Charged and nonpolar groups lie side by side at this site on a bacterial acetyl-coenzyme A synthetase: arginines, lysines and aspartates mingle with prolines, valines and a phenylalanine. Covering such a surface strips water from polar groups, a cost that any binder has to repay through its own contacts.

Target sequence: MTAHGGLIIHGRSDATLNPGGVRIGTAEIYAQVEQIPEVLEALAIGQDFDGDVRVILFVRLRDGVTLDADLDKRLRTKIRTGASPRHVPAKIVAVTDIPRTKSGKITELAVRDVVHGRVVKNKEALANPEALDLFRDLAELAS

Starting design, a 92-residue minibinder: GEEERENFVKIMKEILKKYGLEKKSQLREAIRLAGAEGDPDDILSVFELLFEYLIALAKLSKEEIIKEFKKLYEKIEDENIKKTLKKFIEKQ

A model of the two together, with the target as the first chain:
């Protein structure tokens, strides 16, 4: 285990996003976010929006921490300087839980499906399938 | 002030339209954030991101992009934004 602050953020090396047709890897985002002590877990997806794809970063924060303007800015600055401007999410959204498989892997594809209103297959493989409901019909992602 | 930041947003939208980038959500959000408060880091992010998109998607050379950015410099009214752009151009 190599996480700082007791965090384990699981990015997959094959998770590639193509926002605006420009390719980025999610691992570069996770490497920066894991250095922010307020963040317990993070998950980046591509959301189809207005004829394009935009990067959405979901974060689970320490108890008592809210995603205020200062924390939002710290996250964006960390990602920009540590990775690139292309890696900076279009939106950062706080969630109270993130779905995982029973083996502990974050389920990026399942979250992406829920965000897009699609049916998630193989919910039985999830350790915490109720967490999927947290990603359904999010007002933050409607605009 | 706010009027000068609105000038910046308008100018950025014009260059996006010129190069067919007006639907690129990452650029649009970066521009919105930079226009809201004029934070120098947000402004820098717009120029860095636009530079990358002009190379990758519009296929401009570095020299062609610098030429475009010098035109933007003349149009931008906000002095802090102009300073940020000038420094960006000089580092290229």
């Amino acid at each position: 285990m190599t996480a700082h602050g007791g965090l384990i953020i699981h990015g997959r090396s094959d998770a590639t996003l193509n926002p605006g047709g420009v390719r980025i890897g999610t691992a570069e985002i996770y490497a920066q976010v894991e250095q922010i002590p307020e963040v317990l877990e993070a998950l980046a997806i591509g959301q189809d929006f207005d004829g394009d794809v935009r990067v959405i970063l979901f974060v689970r924060l320490r108890d008592g921490v809210t995603l205020d303007a200062d924390l939002d800015k710290r996250l964006r600055t960390k990602i920009r300087t540590g990775a690139s401007p292309r890696h900076v999410p279009a939106k950062i959204v706080a969630v109270t839980d993130i779905p995982r498989t029973k083996s502990g892997k974050i389920t990026e594809l399942a979250v992406r499906d829920v965000v897009h209103g699609r049916v998630v297959k193989n919910k039985e493989a999830l350790a915490n399938p109720e967490a999927l409901d947290l990603f359904r019909d999010l007002a933050e992602l409607a605009s | 002030g706010e009027e000068e930041r609105e000038n910046f947003v308008k100018i950025m939208k014009e260059i996006l339209k010129k190069y067919g980038l007006e639907k690129k959500s990452q650029l649009r959000e970066a521009i919105r954030l930079a226009g809201a408060e004029g934070d120098p880091d947000d402004i820098l992010s717009v120029f860095e991101l636009l530079f990358e998109y002009l190379i990758a998607l519009a296929k401009l050379s570095k020299e062609e992009i610098i030429k475009e950015f010098k035109k933007l410099y003349e149009k931008i009214e906000d002095e802090n934004i102009k300073k940020t752009l000038k420094k960006f151009i000089e580092k290229q």

All structures and outcomes here are computed, with no laboratory measurement behind them. Each candidate is made from the running best and compared with it, and its mutations carry forward only if it takes that place. The starting design has no reliably predicted position on the target.

The first candidate changes Leu44 to Gln and Leu49 to Val, both in the binder's helix 3. The likely effect is that predicted binding gets weaker. One leucine becomes polar, and the other becomes a shorter, beta-branched residue less suited to a helix. Neither design docks convincingly, so contacts cannot explain the difference, and the starting design stays.

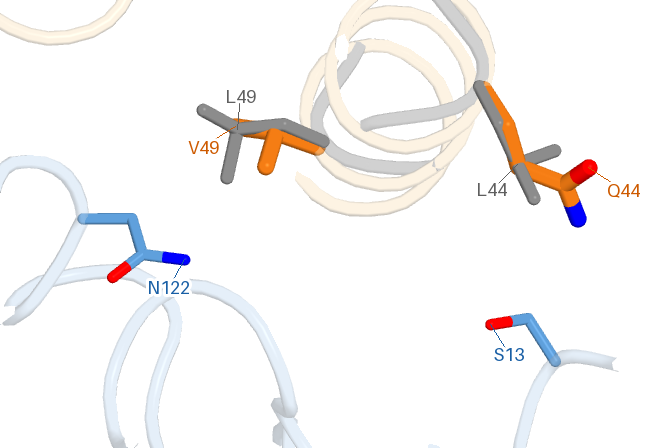
Leu44 to Gln and Leu49 to Val, with the old binder laid onto the new pose: old side chains are gray, new ones orange, and target Ser13 and Asn122 blue. Each close-up shows one of several predicted models, with close polar atoms joined by dashes; only those that persist from model to model count as bonds in the text.

Put simply, Gln26 to Glu, in helix 2, is expected to make this binder stick less tightly. A neutral amide becomes a negative carboxylate of similar size. Placement is uncertain before and after, which leaves the cause unknown. Gln26 is kept.

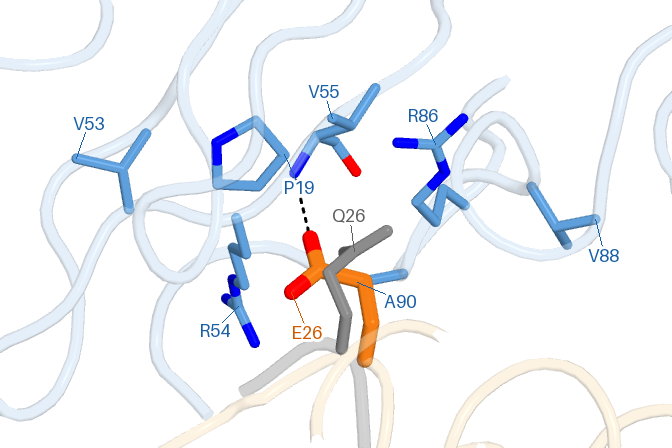
Gln26 to Glu, with target residues including Pro19, Arg54, Val55 and Val88.

For Ser25 to Leu with Leu33 to Tyr, both in helix 2, the computed binding call is greatly improved relative to the running best. The binder now takes up a definite position. Its Leu25 rests against target Phe49, Asp52 and Arg54, with a backbone hydrogen bond to Asp52. Its Tyr33 hydrogen-bonds to target Asp72 and lies against Arg76.

Leucine can cover an aromatic ring and the carbon stems of charged residues, while tyrosine offers a hydroxyl to an acid and a flat face to an arginine. Either or both could drive the gain, and both carry forward.

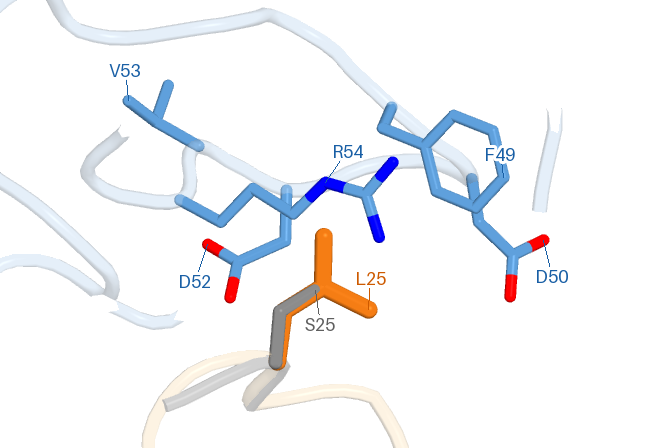
Ser25 to Leu, with target Phe49, Asp50, Asp52, Val53 and Arg54.

The candidate with Asp41 to Glu and Glu48 to Met, in helix 3, shows a predicted affinity loss. Binder position 41 keeps its salt bridge to target Arg80. Met48 still touches target Pro85 but cannot pair with Arg80 as the glutamate does. That missing charge pair is a plausible cause, though the mutations are not separated. Both are dropped.

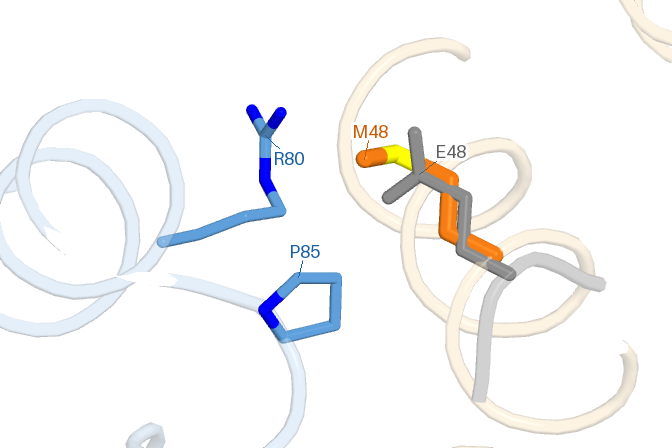
Glu48 to Met, with target Arg80 and Pro85.

The likely effect of Leu57 to Tyr, further along helix 3, is weaker predicted binding. Tyrosine keeps the leucine's contact with target Val22, reaches Gly20 and hydrogen-bonds to its backbone, and binder Lys23 gains a salt bridge to target Asp50. However, binder Lys24 and Tyr53 lose their contacts with Gly20 and Val22, respectively. The larger ring may unsettle its neighbours at a cost the new bonds do not cover. Leu57 stays.

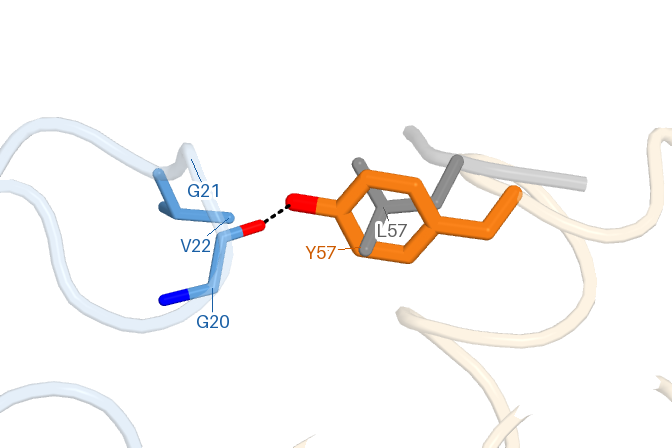
Leu57 to Tyr, with target Gly20, Gly21 and Val22.

Taken together, Leu25 to Gly, Tyr33 to Phe and Ser45 to Phe are predicted to make the binder stick far less tightly. Its position on the target becomes uncertain. In helix 2, glycine removes the side chain that covers target Phe49, and phenylalanine lacks the hydroxyl that bonds to target Asp72. In helix 3, a large ring replaces a serine that only grazes target Arg80 and Pro85. The loss cannot be assigned to any one mutation, and the candidate is discarded.

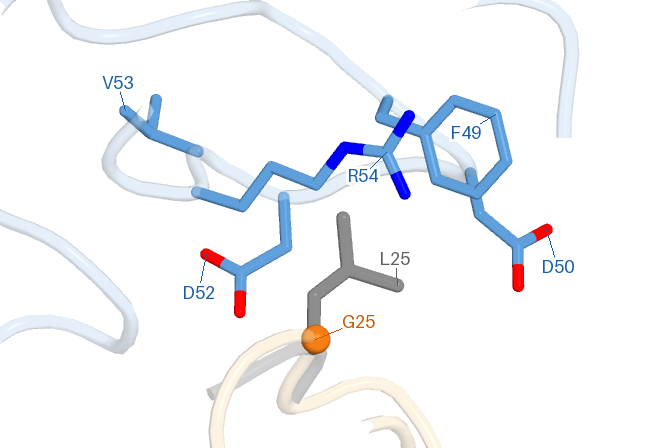
Leu25 to Gly, with target residues including Phe49, Asp52 and Arg54.

With Asp39 to Leu and Leu49 to Ile, computed binding is greatly weakened relative to the running best, and no dependable binding mode remains. Binder Asp39, in the loop before helix 3, forms a salt bridge with target Lys73 that leucine cannot make. Binder Leu49 sits against target Pro85 and Arg86, where a differently branched side chain may fit poorly. Either change could be responsible, and neither is kept.

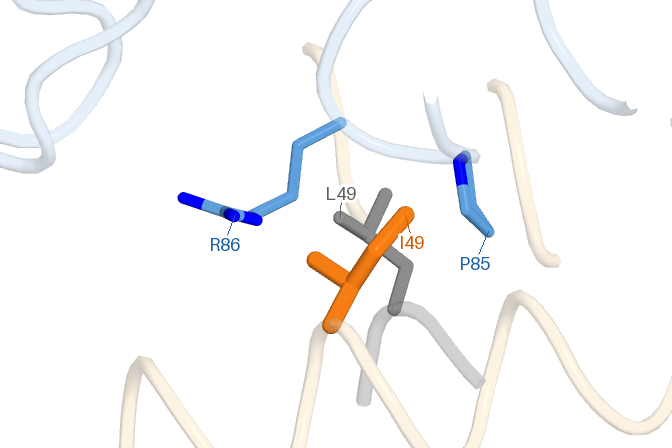
Leu49 to Ile, with target Pro85 and Arg86.

Leu57 to Phe gives a predicted affinity loss. Both side chains meet target Val22, so the contacts offer no explanation. Together with the tyrosine result, this suggests that leucine's size and shape suit the spot better than an aromatic ring, with or without a hydroxyl. The running best is unchanged.

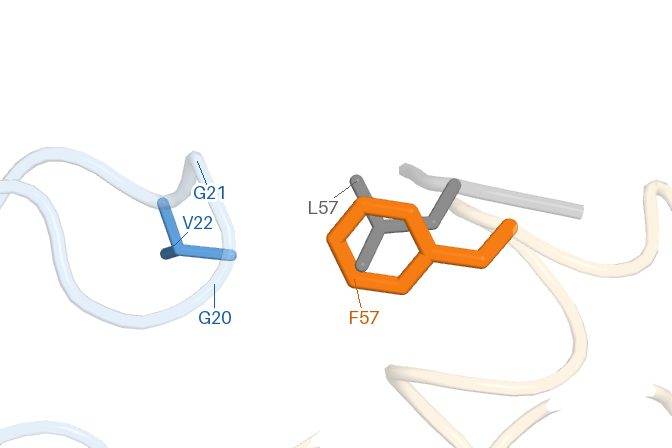
Leu57 to Phe, with target Gly20, Gly21 and Val22.

The expected effect of Gln26 to Met and Glu29 to Tyr, in helix 2, is that binding gets weaker. Binder Gln26 hydrogen-bonds to the backbone of target Val55 and Val88. Methionine touches a wider area but gives up those bonds. Tyr29 keeps the contact with target Ala90, adds Arg54 and Lys91, and hydrogen-bonds to Arg54 and the Ser143 backbone.

Elsewhere, binder Tyr33 trades its bond to target Asp72 for one to the Ala90 backbone, and binder Asp42 pairs with target Arg76. One reading is that broader contact fails to make up for well-placed hydrogen bonds. Neither mutation is retained.

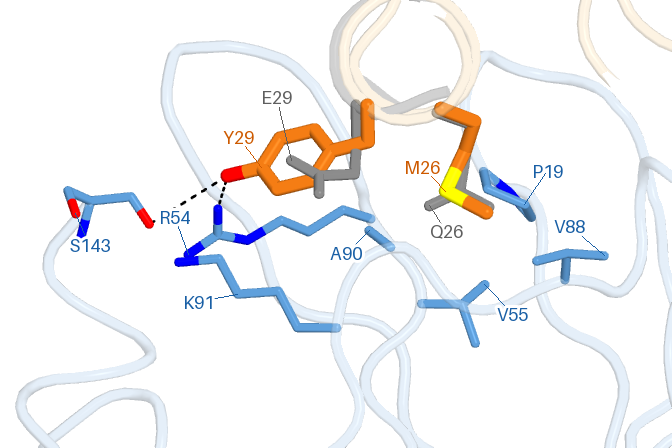
Gln26 to Met and Glu29 to Tyr, with target residues including Arg54, Val55, Val88 and Ala90.

Put simply, Leu25 to Ser with Lys83 to Glu makes the modelled binder stick less tightly. Ser25 preserves the backbone bond to target Asp52 and the contact with Arg54, but no longer covers Phe49. Binder Gln26 picks up target Arg54, while binder Lys24 loses target Gly20. Position 83, in helix 5, makes no lasting target contact in either form, so the missing leucine is the likelier cause. Both mutations are dropped.

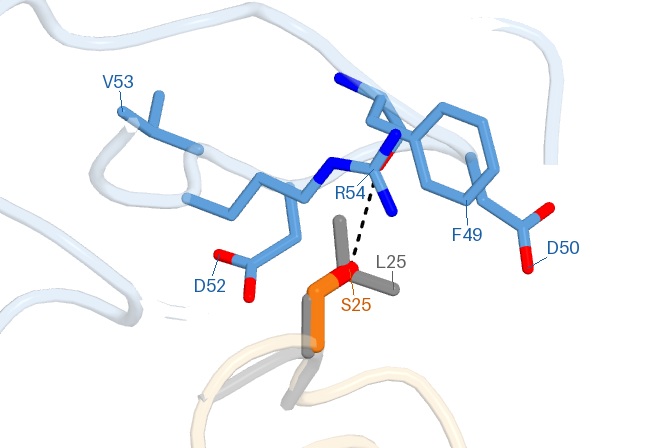
Leu25 to Ser, with target residues including Phe49, Asp52 and Arg54.

For Leu25 to Asn alone, the computed binding call is greatly weakened relative to the running best. The binder no longer has a well-defined placement. Asparagine is close to leucine in size, but would bring a polar amide to the patch around target Phe49. Burying that group may cost more than leaving space, which would fit the milder result with serine. Leu25 remains.

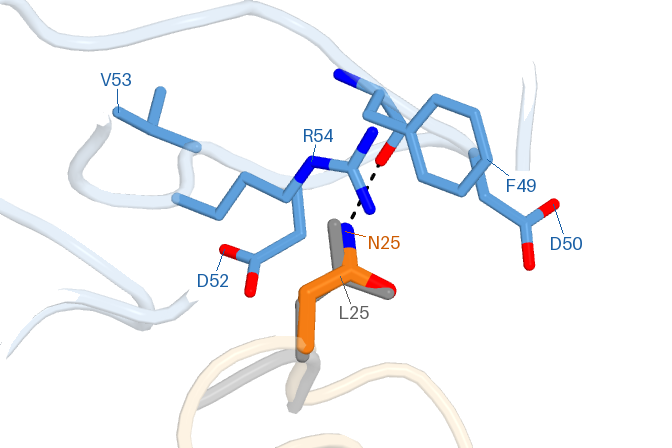
Leu25 to Asn, with target residues including Phe49, Asp52 and Arg54.

The candidate with Asp41 to Ser and Tyr53 to Phe, in helix 3, comes out with lower predicted affinity. Ser41 only brushes target Arg80, where aspartate makes a salt bridge. Phe53 keeps target Val22 and adds Gly20 and Arg86. Meanwhile binder Gln26 leaves target Pro19 and Val55 and bonds to the backbone of Pro85 and Arg86. The lost charge pair and this rearrangement may both contribute. The running best stands.

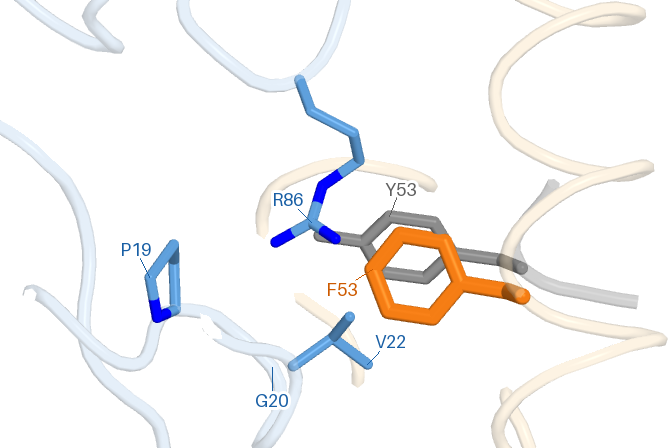
Tyr53 to Phe, with target Pro19, Gly20, Val22 and Arg86.

The likely effect of Glu29 to Asp with Leu57 to Lys is that modelled binding gets weaker. The shorter acid hardly reaches target Ala90, and lysine, though still touching target Val22, brings a charge near a nonpolar side chain. Binder Gln26 again moves from target Pro19 and Val55 to the Pro85 and Arg86 backbone, suggesting that its seating is sensitive to changes elsewhere. Neither mutation carries forward.

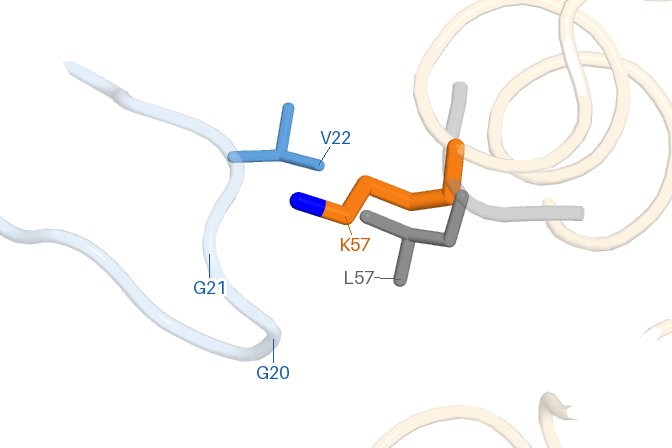
Leu57 to Lys, with target Gly20, Gly21 and Val22.

On its own, Ser45 to Phe is predicted to make this binder stick more tightly. Where serine only skims target Arg80 and Pro85, the ring extends from helix 3 to lie against both and against Val88, probably filling space over their nonpolar surfaces. Phe45 joins the running best. The earlier large loss in a candidate containing it therefore probably reflects the accompanying changes at binder positions 25 and 33.

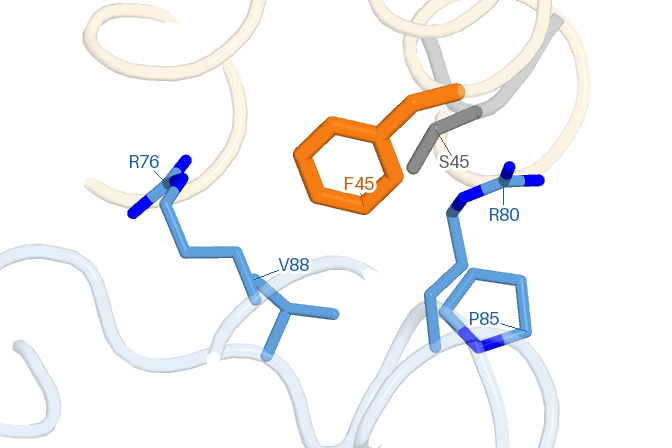
Ser45 to Phe, with target Arg76, Arg80, Pro85 and Val88.

With Glu37 to Ser in helix 2 and Phe69 to Tyr in helix 4, computed binding is improved relative to the running best. Neither position touches the target consistently, before or after, and binder Gln26 loses a contact with target Ala90. The contacts do not account for the gain, although an effect on the binder's own fold is possible. Both mutations are kept.

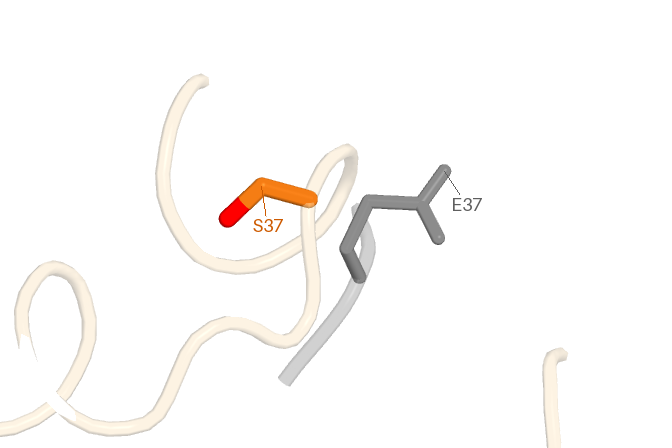
Glu37 to Ser, with no target residue near enough to be drawn.

Combining Tyr33 to Asn, Glu52 to Trp and Tyr53 to Val gives a large predicted affinity loss, and the docking becomes unreliable. In the running best, Tyr33 engages target Asp72 and Arg76, Glu52 lies along target Pro85 and pairs with Arg86, and Tyr53 covers target Val22 and bonds to the Pro19 backbone. Shortening both tyrosines and replacing the acid with a bulky ring plausibly disrupts helix 2 and helix 3 contacts at once. All three mutations are discarded.

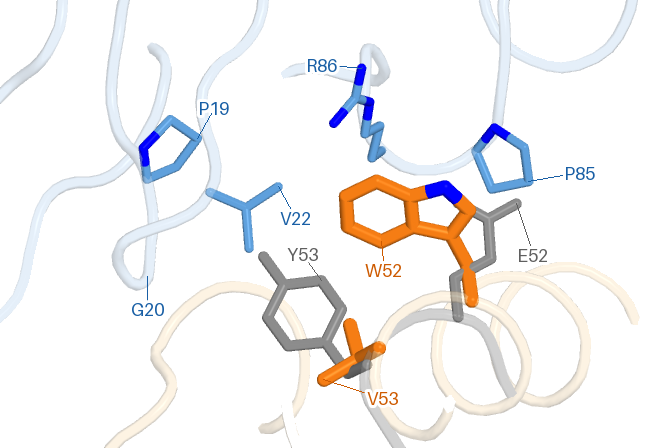
Glu52 to Trp and Tyr53 to Val, with target Pro19, Gly20, Val22, Pro85 and Arg86.

The expected effect of Lys24 to His, in the loop before helix 2, together with Glu52 to Gln is weaker binding. His24 still touches target Gly20 but lacks lysine's hydrogen bond to its backbone. Gln52 stays against target Pro85 and Arg86, with a hydrogen bond replacing the salt bridge. Binder Tyr53 also loses its bond to target Pro19. These polar losses seem to outweigh new contacts from binder Gln26 to target Ala90 and from the binder's Asp41 backbone to target Arg80. Lys24 and Glu52 stay.

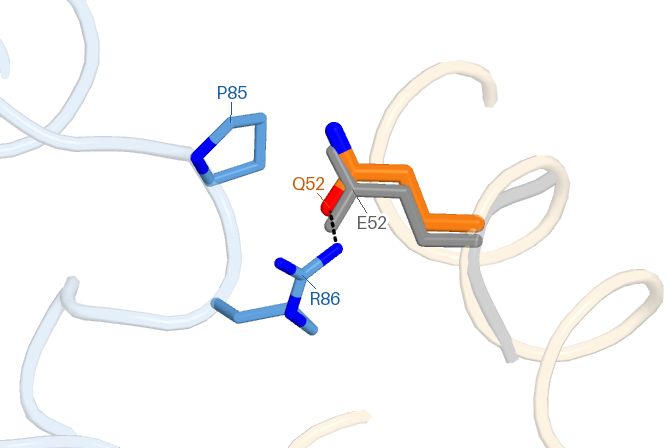
Glu52 to Gln, with target Pro85 and Arg86.

Put simply, Met12 to Leu, Ala56 to Leu and Lys87 to Glu make the modelled binder stick more tightly. Positions 12 and 87, in helices 1 and 5, have no persistent target contact. Leu56, in helix 3, just reaches target Val22 and Arg86, while binder Tyr53 loses its bond to the target's Pro19 backbone. Such light contact does not clearly explain the gain, and no single mutation can be credited. All three carry forward.

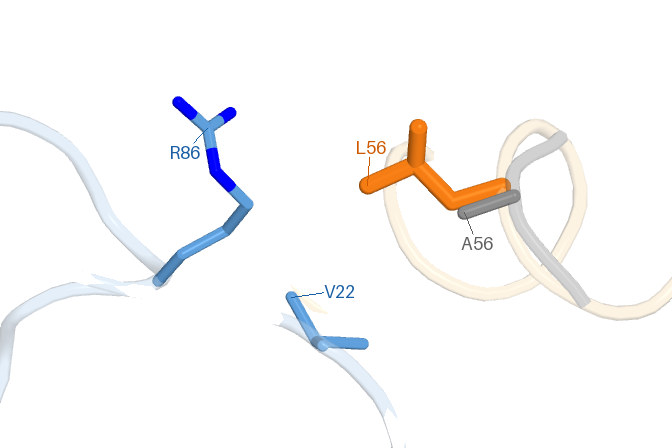
Ala56 to Leu, with target Val22 and Arg86.

This candidate is the best design overall, with a confidently modelled interface and far better predicted binding than the start. It carries Met12 to Leu, Ser25 to Leu, Leu33 to Tyr, Glu37 to Ser, Ser45 to Phe, Ala56 to Leu, Phe69 to Tyr and Lys87 to Glu.

Final sequence: GEEERENFVKILKEILKKYGLEKKLQLREAIRYAGASGDPDDILFVFELLFEYLILLAKLSKEEIIKEYKKLYEKIEDENIKKTLKEFIEKQ

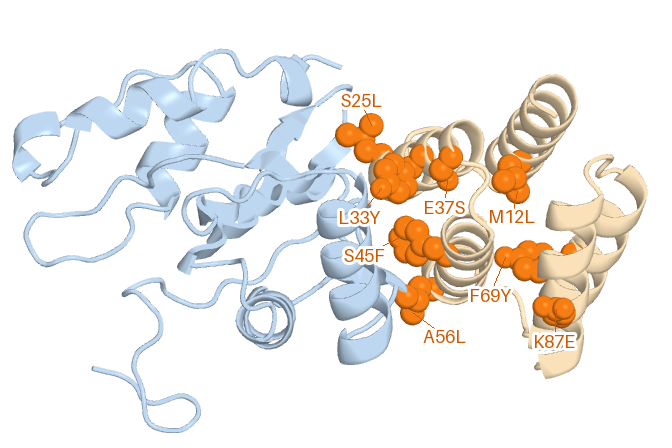
The whole final complex, with the target pale blue, the binder pale orange and side chains that differ from the start as orange spheres.

Against this target, the predictions favor a binder that presents fitted nonpolar side chains from helices 2 and 3. The clearest evidence, from single mutations, supports leucine at binder position 25 over target Phe49, phenylalanine at 45 against target Arg80, Pro85 and Val88, and leucine at 57 beside target Val22. Binder Leu49 and Tyr53 extend this surface, though they are only tested in combinations.

Around these, the predictions favor specific polar partners: binder Lys24 for the target's Gly20 backbone, a neutral glutamine at 26 for the target's Val55 and Val88 backbone, and tyrosine at 33 for target Asp72 and Arg76. Binder acids meet the target's basic residues, with Glu29 at Arg54, Asp39 and Asp42 at Lys73, Glu48 at Arg80 and Glu52 at Arg86, while binder Arg28 pairs with target Asp50. Support for these charge pairs comes from the modelled structure and, for some, from combined mutations.

The predictions disfavor a small or polar residue at binder position 25, an aromatic ring at 57, replacement of Gln26, and combinations that remove the acids facing target Lys73, Arg80 or Arg86. They also caution against adding contacts at the expense of those a neighbouring residue already makes.